The target was anthranilate phosphoribosyltransferase from Pahsextavirus, or possibly one domain of it.

Target sequence: MYTNEMLEQVLTAMLDSGSIHEDTCHALLATNTKMIPRIGKFVEQGTLSIKTANSIMAGLRQLRANR

Starting antibody Fv, numbered sequentially along each chain: VH: EVQLVESGPSLVKPSQTLSLTCSVTGDSVTSRAWNWIRKFPGNKLEFMGYINPNGDTYYKPSLKSRISITRDTSKNQYFLQLNSVTAEDTATYYCARSLSNDPDEIGVFDYWGQGTSVTVSS VL: DIQMTQTTSSLSASLGDGITISCRASQDIDNALNWYQQKPDGTVKLLIYYTLFLRSGVPSRFSGSGSGTDYSLTISNLEQEDIATYFCQQTYTRSLTFGGGTKLEIK

Computed backbone of the complex, before any changes:
């Protein structure tokens, strides 16, 4: 499924392009819940926009497809 | 916990104005966009419009000539007025909160009222 | 306006079954698709937003999938409390249109 290793790879690319804040990346990686519910919870808390969440999911889907 | 409760008349005569109130607890009517949605007989849902935190409104174009959404921040309530009603306005009316104020999230309704049934009949 | 079609208006299933409810948009809506549950008592809840994201407090047996014009809600391990009507809704345009609903009954 989706792992923190995959998430870190996606977030690193998004950090490099400036599309996500470093504090948000650290918070996402520190959480140990299932990936999709985790990302949704961050949206509901206002710490992640839906647009950014969709970008994360698109990146994760691409990584899974390349395996 | 955020709660929304619709109130108003259950019967309105044709050509009159339908006036509904949404009472909000657990959040402020200025913190989000607040929406009106109705369900016709036969399960057809229709988004009607919303009021933004700054007081600006958006209305479905087909309703724009007849609809008004307002609020009373001191009572933490917002209102629907629908003018010149006909039998086609018979529906259950719901108030609903938008997930956030982001343009992509306004159309996600995270809390709904239980709805109030309105019949338009002579 | 974007037309949202739920071709199945009514489903009947047994406790413990899995079911899938379909929703089709008249154009590509780029995953901007929400699912709502309306219980017989009239209570409406957001289940899933933007195709994938499960609302906090919604059981994990609910899931969403799809892309482009074709979207699905899957409910696994059906429980009595899942008796409801399920609506899809697009949020790609400001018209915010809903599907016609799919009523689920447990036999």
């Amino acid at each position: 499924m989706y792992t923190n290793e995959m998430l870190e790879q996606v977030l690193t690319a998004m950090l490099d392009s400036g599309s996500i804040h470093e504090d948000t990346c650290h918070a996402l990686l520190a959480t140990n819940t299932k990936m999709i519910p985790r990302i949704g919870k961050f949206v509901e808390q206002g710490t992640l926009s839906i647009k950014t969440a969709n970008s994360i999911m698109a990146g994760l889907r691409q990584l899974r497809a390349n395996r | 916990e955020v709660q929304l409760v619709e109130s108003g008349p259950s019967l309105v005569k044709p050509s009159q104005t339908l006036s509904l109130t949404c009472s909000v607890t657990g959040d402020s009517v200025t913190s989000r966009a607040w929406n009106w949605i109705r369900k016709f007989p036969g399960n057809k849902l229709e988004f009607m419009g919303y009021i933004n935190p700054n007081g600006d409104t958006y209305y479905k174009p087909s309703l724009k000539s007849r609809i008004s959404i307002t609020r009373d921040t001191s009572k933490n309530q917002y209102f629907l007025q629908l003018n010149s009603v006909t039998a086609e306005d018979t529906a259950t009316y719901y108030c609903a909160r938008s997930l956030s104020n982001d343009p992509d999230e306004i159309g996600v309704f995270d809390y709904w009222g239980q709805g109030t049934s309105v019949t338009v009949s002579s | 306006d974007i037309q949202m079609t739920q071709t199945t208006s009514s489903l009947s299933a047994s406790l413990g079954d899995g079911i899938t409810i379909s929703c089709r948009a008249s154009q590509d809506i780029d995953n901007a698709l929400n699912w709502y549950q309306q219980k017989p008592d009239g209570t409406v809840k957001l289940l899933i937003y933007y195709t994938l994201f499960l609302r906090s407090g919604v059981p994990s047996r609910f899931s969403g999938s799809g892309s482009g014009t074709d979207y699905s809600l899957t409910i696994s391990n059906l429980e009595q409390e899942d008796i409801a009507t399920y609506f899809c809704q697009q949020t790609y345009t400001r018209s915010l249109t809903f599907g016609g609903g799919t009523k689920l009954e447990i036999k």

All structures and effects described here were predicted by computation, not measured by experiment.

## Mutant 1

Heavy-chain L99I + light-chain Y50S reduced predicted binding relative to the starting sequence, which remained the parent. The substitutions reshaped a CDR-H3 side chain and removed a CDR-L2 aromatic ring. Neither sequence could be placed reliably on the target, so contacts offered no explanation.

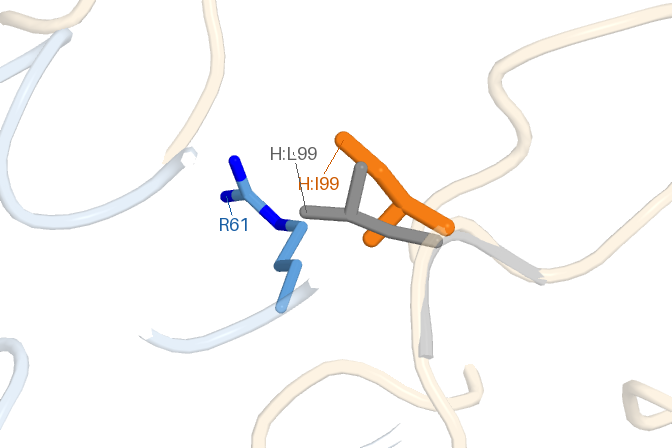
Heavy-chain L99I near target Arg61, with the parent overlaid on the mutant's pose (old side chain gray, new orange, target blue). Throughout, dashed lines are the polar contacts of just the one model drawn; some don't hold up in repeat predictions, and the text doesn't count them.

## Mutant 2

With heavy-chain N101R + light-chain D30N + L54Q, predicted binding was improved, and this mutant became the parent sequence. A defined binding mode emerged, although light-chain Asn30 only grazed target Asn54, light-chain Gln54 only grazed target Glu44, and heavy-chain Arg101 made no consistent contact. These sparse contacts did not reveal which substitution helped.

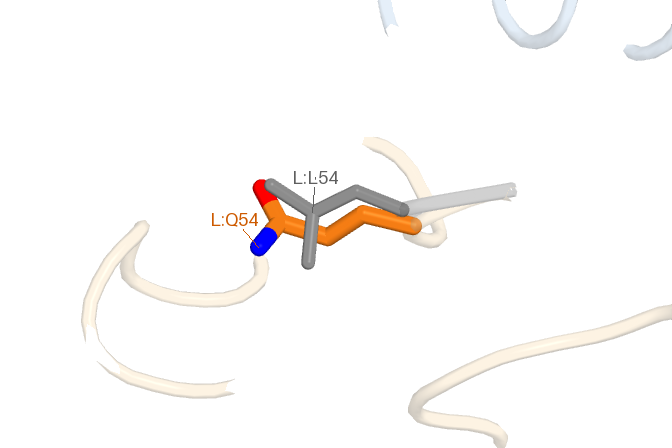
Light-chain L54Q, with no target residue close enough to draw.

## Mutant 3

Light-chain F53K had a strongly negative predicted effect. In the parent, this CDR-L2 phenylalanine lay against target Ile36, Ile39, Gly40, Ala53 and Met57; with lysine, no reliable pose remained. This nonpolar patch probably suited a broad ring and could not compensate a buried charge.

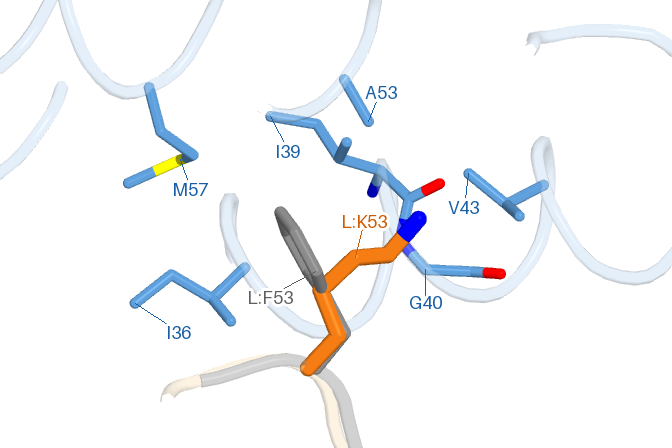
Light-chain F53K overlaid on the parent's pose, with target Ile36, Ile39, Gly40, Val43, Ala53 and Met57.

## Mutant 4

Heavy-chain L99V + light-chain S56D lowered predicted binding. Heavy-chain Leu99 had brushed target Val43, Glu44 and Ile50, while the backbone of light-chain Ser56 had hydrogen-bonded to that glutamate. The mutant's placement was uncertain. Repulsion between aspartate and glutamate was a plausible cause, as was valine's shorter reach.

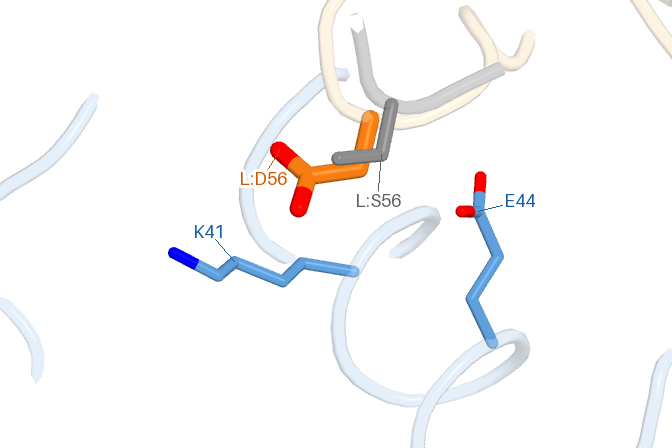
Light-chain S56D beside target Lys41 and Glu44.

## Mutant 5

For light-chain Y49R + L52Y, predicted binding was greatly reduced. Framework residue Tyr49 had hydrogen-bonded to the backbone of target Gly40 and rested on target Val43, while CDR-L2 Leu52 had met target Ile36 and Met57. The mutant lacked a dependable pose, perhaps because charge or extra bulk disturbed these largely nonpolar contacts.

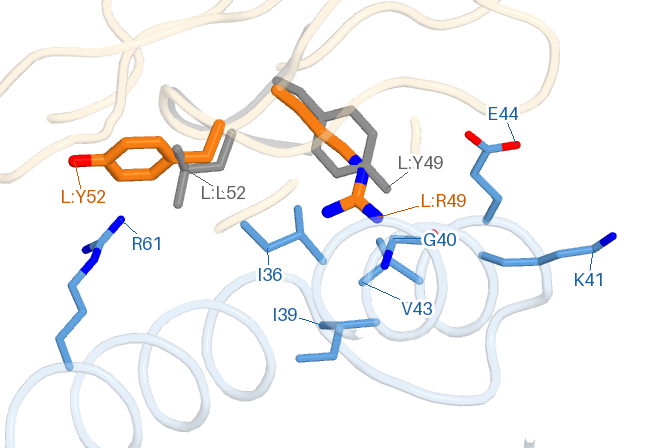
Light-chain Y49R + L52Y overlaid on the parent's pose, with target residues including Ile36, Gly40 and Val43.

## Mutant 6

Light-chain R55F + S95R had a positive predicted effect and gave the next parent sequence. At position 55, a salt bridge to target Glu44 gave way to ring packing against the same residue, which gained a hydrogen bond from light-chain Tyr49. Position 95, in CDR-L3, made no steady contact before or after. Heavy-chain Ser100 and Val108 lost packing on target Ile50, and heavy-chain Glu105 on target Lys51. The salt bridge thus appeared dispensable, although neither substitution was tested alone.

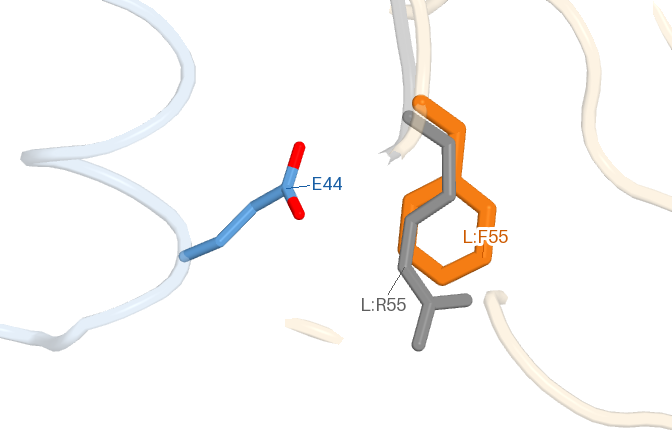
Light-chain R55F beside target Glu44.

## Mutant 7

Light-chain Q54F + S56D sharply reduced predicted binding. Both original residues had only skimmed target Glu44, yet the mutant could not be positioned reliably. As in mutant 4, an acid near that glutamate may have been responsible, but the new phenylalanine could also have contributed.

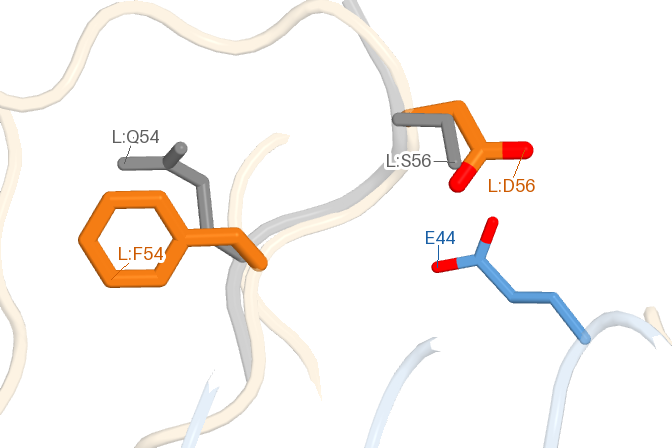
Light-chain Q54F + S56D overlaid on the parent's pose, near target Glu44.

## Mutant 8

The predicted effect of light-chain Y49F + Y50P was negative. Phe49 still lay against target Val43 and Glu44 but, lacking a hydroxyl, lost the hydrogen bonds to target Gly40 and Glu44. Pro50 kept the tyrosine's contact with target Ile50 but no longer reached target Asn54. Either loss, or proline's constraint on the loop, could have mattered.

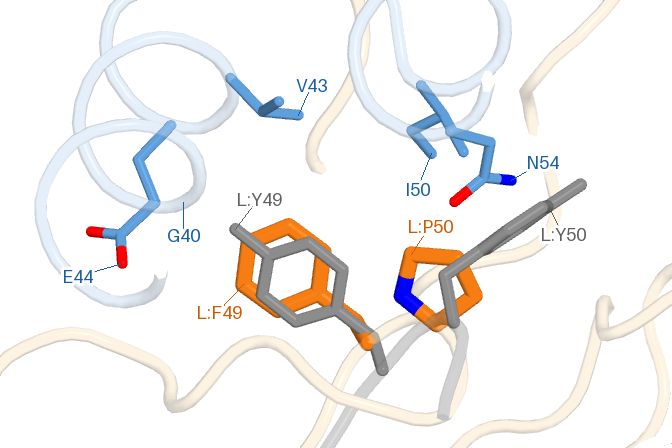
Light-chain Y49F + Y50P with target Gly40, Val43, Glu44, Ile50 and Asn54.

## Mutant 9

Light-chain L52V greatly improved predicted binding and was carried into the parent sequence. Leucine had contacted target Ile36 and Met57, whereas valine here contacted only Ile36, so added contacts did not explain the gain. A compact, branched side chain may have let CDR-L2 sit more comfortably against the target.

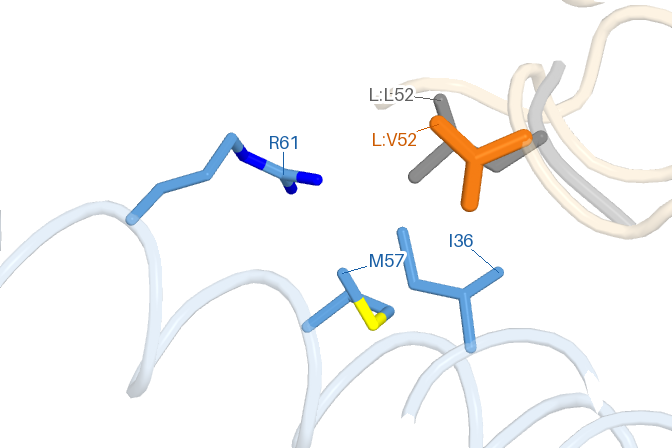
Light-chain L52V with target Ile36, Met57 and Arg61.

## Mutant 10

With heavy-chain S100E + light-chain Q54E + F55Q, predicted binding fell steeply. The pose shifted: heavy-chain residue 100 traded a glancing contact with target Ile50 for a salt bridge to target Arg64. Light-chain residues 54 and 55 left target Glu44, the former packing and hydrogen-bonding with target Asn54, the latter grazing target Arg61. Heavy-chain Leu99 lost its packing on target Glu44, and heavy-chain Glu105 its hold on target Ile50. The new interactions apparently did not repay these losses.

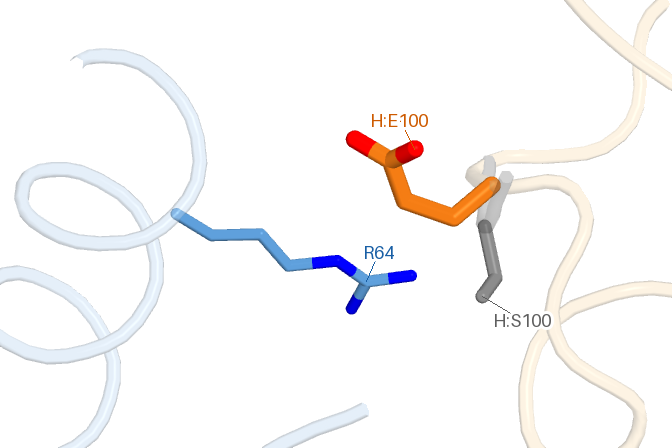
Heavy-chain S100E with target Arg64, the parent overlaid on the mutant's pose.

## Mutant 11

Heavy-chain L99F + light-chain S56N was strongly negative for predicted binding. Phenylalanine extended leucine's packing on target Glu44 to Val43 and Ile50, but the pose moved. Asparagine kept only the backbone hydrogen bond of the two that serine made to target Glu44. Light-chain Tyr49 also lost its hold on that glutamate, and heavy-chain Glu105 its bond to the target Lys51 backbone. Extra bulk may have displaced these polar contacts.

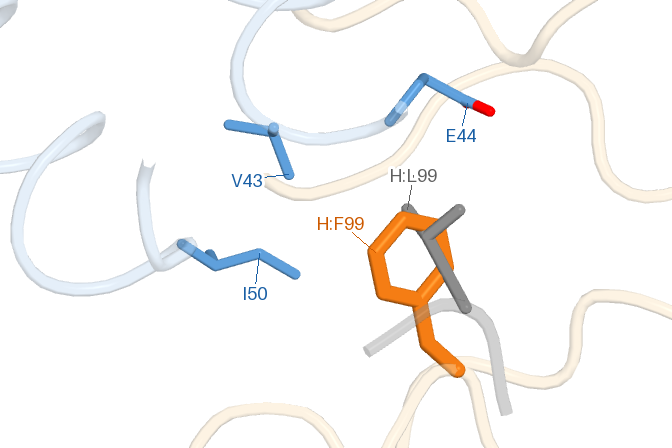
Heavy-chain L99F with target Val43, Glu44 and Ile50.

## Mutant 12

Heavy-chain L99R + light-chain V52Y + S56N caused a large reduction in predicted binding. Arginine formed a salt bridge with target Glu44 and a hydrogen bond to the target Val43 backbone. Tyrosine reached beyond target Ile36 to Met57 and hydrogen-bonded to target Arg61, and light-chain Tyr49 gained packing on target Ile50. However, asparagine lost both bonds to target Glu44, and the target backbone lost its bonds from heavy-chain Glu105 and light-chain Tyr49. The established bonds seemed more valuable than their replacements.

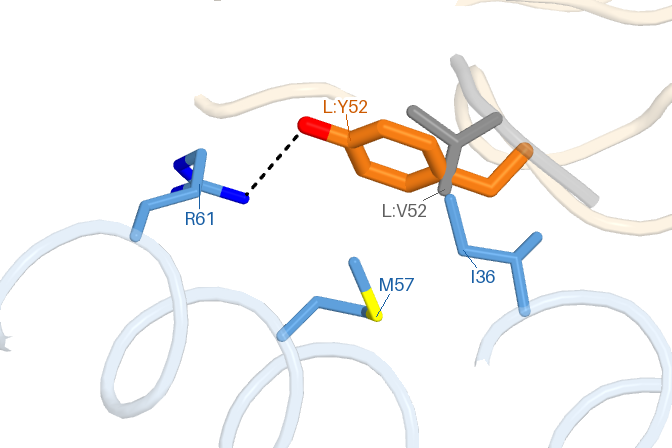
Light-chain V52Y with target Ile36, Met57 and Arg61.

## Mutant 13

For light-chain Q54Y + F55G, the predicted effect was strongly negative. The antibody adopted a different pose, with residue 54 leaving target Glu44 to pack on target Ile50 and Asn54 and form a backbone hydrogen bond to the latter. Glycine made no lasting contact. Removing the ring that lay on target Glu44 may have loosened CDR-L2.

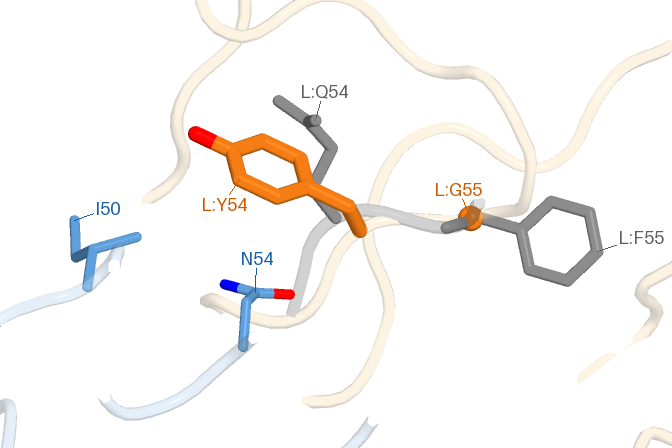
Light-chain Q54Y + F55G with target Ile50 and Asn54, the parent overlaid on the mutant's pose.

## Mutant 14

Light-chain N31A + Y49F improved predicted binding, and the pair joined the parent sequence. Like asparagine, CDR-L1 Ala31 only brushed target Asn54 and Arg61. Phe49 gave up both hydrogen bonds but packed on target Gly40 as well as Val43 and Glu44. The hydroxyl therefore seemed unnecessary, suggesting that Y50P had been the liability in mutant 8, although the parents differed.

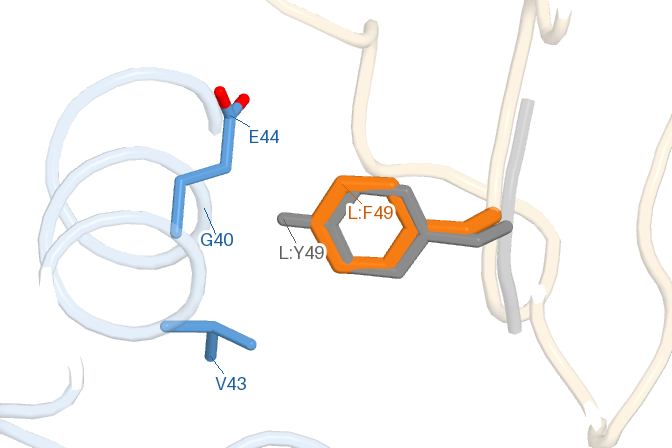
Light-chain Y49F with target Gly40, Val43 and Glu44.

## Mutant 15

Predicted binding was much reduced by heavy-chain E105D + light-chain F49L + Y50F. CDR-H3 Glu105 had packed on target Ile50 and hydrogen-bonded to the backbone of Ile50 and Lys51, which the shorter aspartate might not reach. The light chain also lost the ring covering target Gly40, Val43 and Glu44, and the hydroxyl of the tyrosine beside target Ile50 and Asn54. No trustworthy pose remained to distinguish these causes.

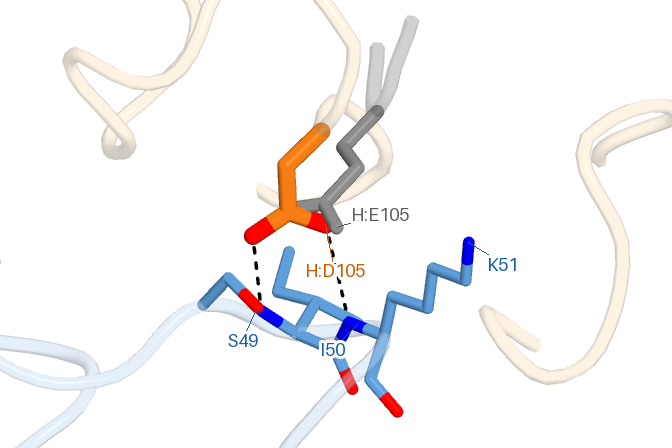
Heavy-chain E105D with target Ser49, Ile50 and Lys51.

## Mutant 16

Light-chain F49Y + Q54R + S56G had a markedly negative predicted effect. Tyr49 regained its hydrogen bonds to target Gly40 and Glu44, while Arg54, like glutamine, merely grazed the glutamate. Gly56 kept the backbone bond to target Glu44 but lost the side-chain bond, and heavy-chain Leu99 no longer packed there. Loss of serine's hydroxyl was one possible cause.

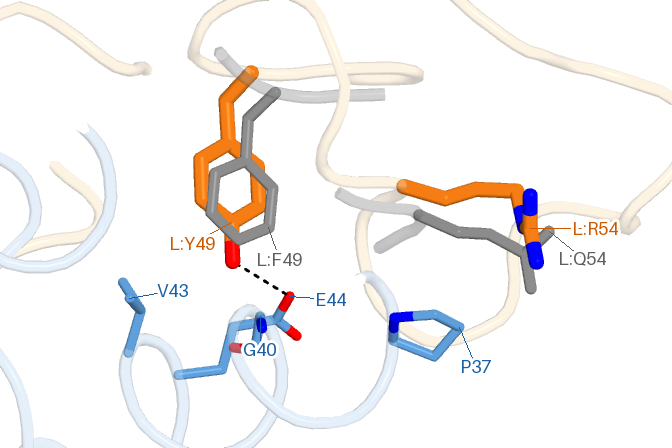
Light-chain F49Y + Q54R with target Pro37, Gly40, Val43 and Glu44.

## Mutant 17

Light-chain S56E greatly reduced predicted binding. The backbone bond to target Glu44 survived, but serine's side-chain bond was replaced by a nearby negative charge. Light-chain Val52 also lost the contact with target Met57 that it had in this parent. This single substitution supported the inference of charge repulsion drawn from the aspartate mutants.

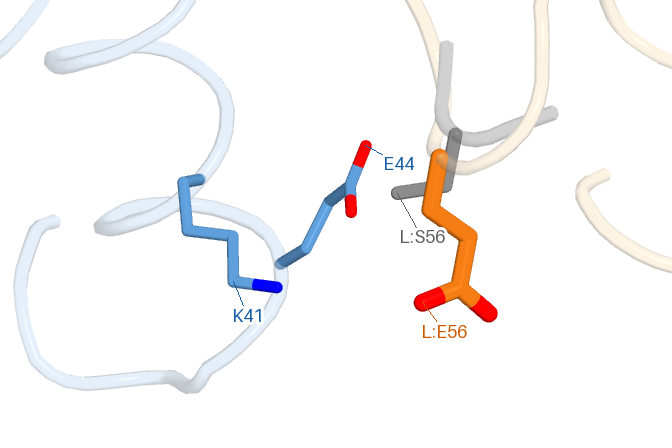
Light-chain S56E with target Lys41 and Glu44.

## What the predictions favored

Mutant 14 was the best design, carrying heavy-chain N101R and light-chain D30N + N31A + Y49F + L52V + L54Q + R55F + S95R. Its interface was confidently modelled, and its predicted binding far exceeded that of the starting sequence.

Final sequence: VH: EVQLVESGPSLVKPSQTLSLTCSVTGDSVTSRAWNWIRKFPGNKLEFMGYINPNGDTYYKPSLKSRISITRDTSKNQYFLQLNSVTAEDTATYYCARSLSRDPDEIGVFDYWGQGTSVTVSS VL: DIQMTQTTSSLSASLGDGITISCRASQDINAALNWYQQKPDGTVKLLIFYTVFQFSGVPSRFSGSGSGTDYSLTISNLEQEDIATYFCQQTYTRRLTFGGGTKLEIK

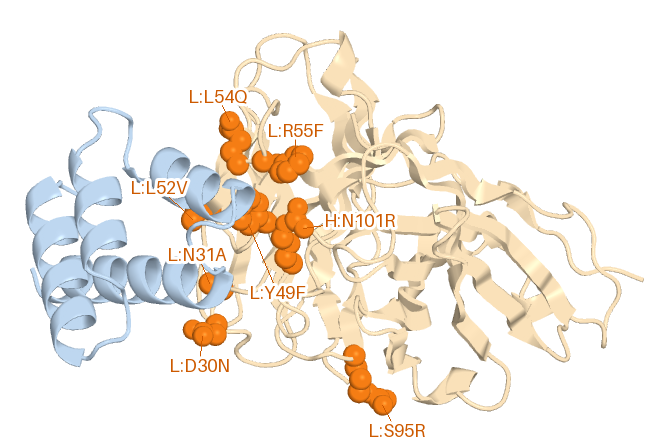
The final complex, target pale blue and antibody pale orange, with side chains that differ from the start as orange spheres.

The predictions favored an interface centered on CDR-L2, with aromatic light-chain Phe53 and compact Val52 covering the nonpolar patch around target Ile36 and Met57. Target Glu44 was best served by neutral partners: packing from light-chain Phe49 and Phe55 and heavy-chain Leu99, and hydrogen bonds from light-chain Ser56. Around target Ile50, Lys51 and Asn54, they favored the reach of heavy-chain Glu105, the ring of light-chain Tyr50 and a backbone bond from light-chain Asn30.

The clearest things to avoid were lysine at light-chain 53 and an acid at light-chain 56. On the weaker evidence of combined substitutions, the predictions also disfavored bulk at light-chain 52 or heavy-chain 99, removal of the rings at light-chain 49, 50 or 55, and new salt bridges gained at the expense of existing hydrogen bonds.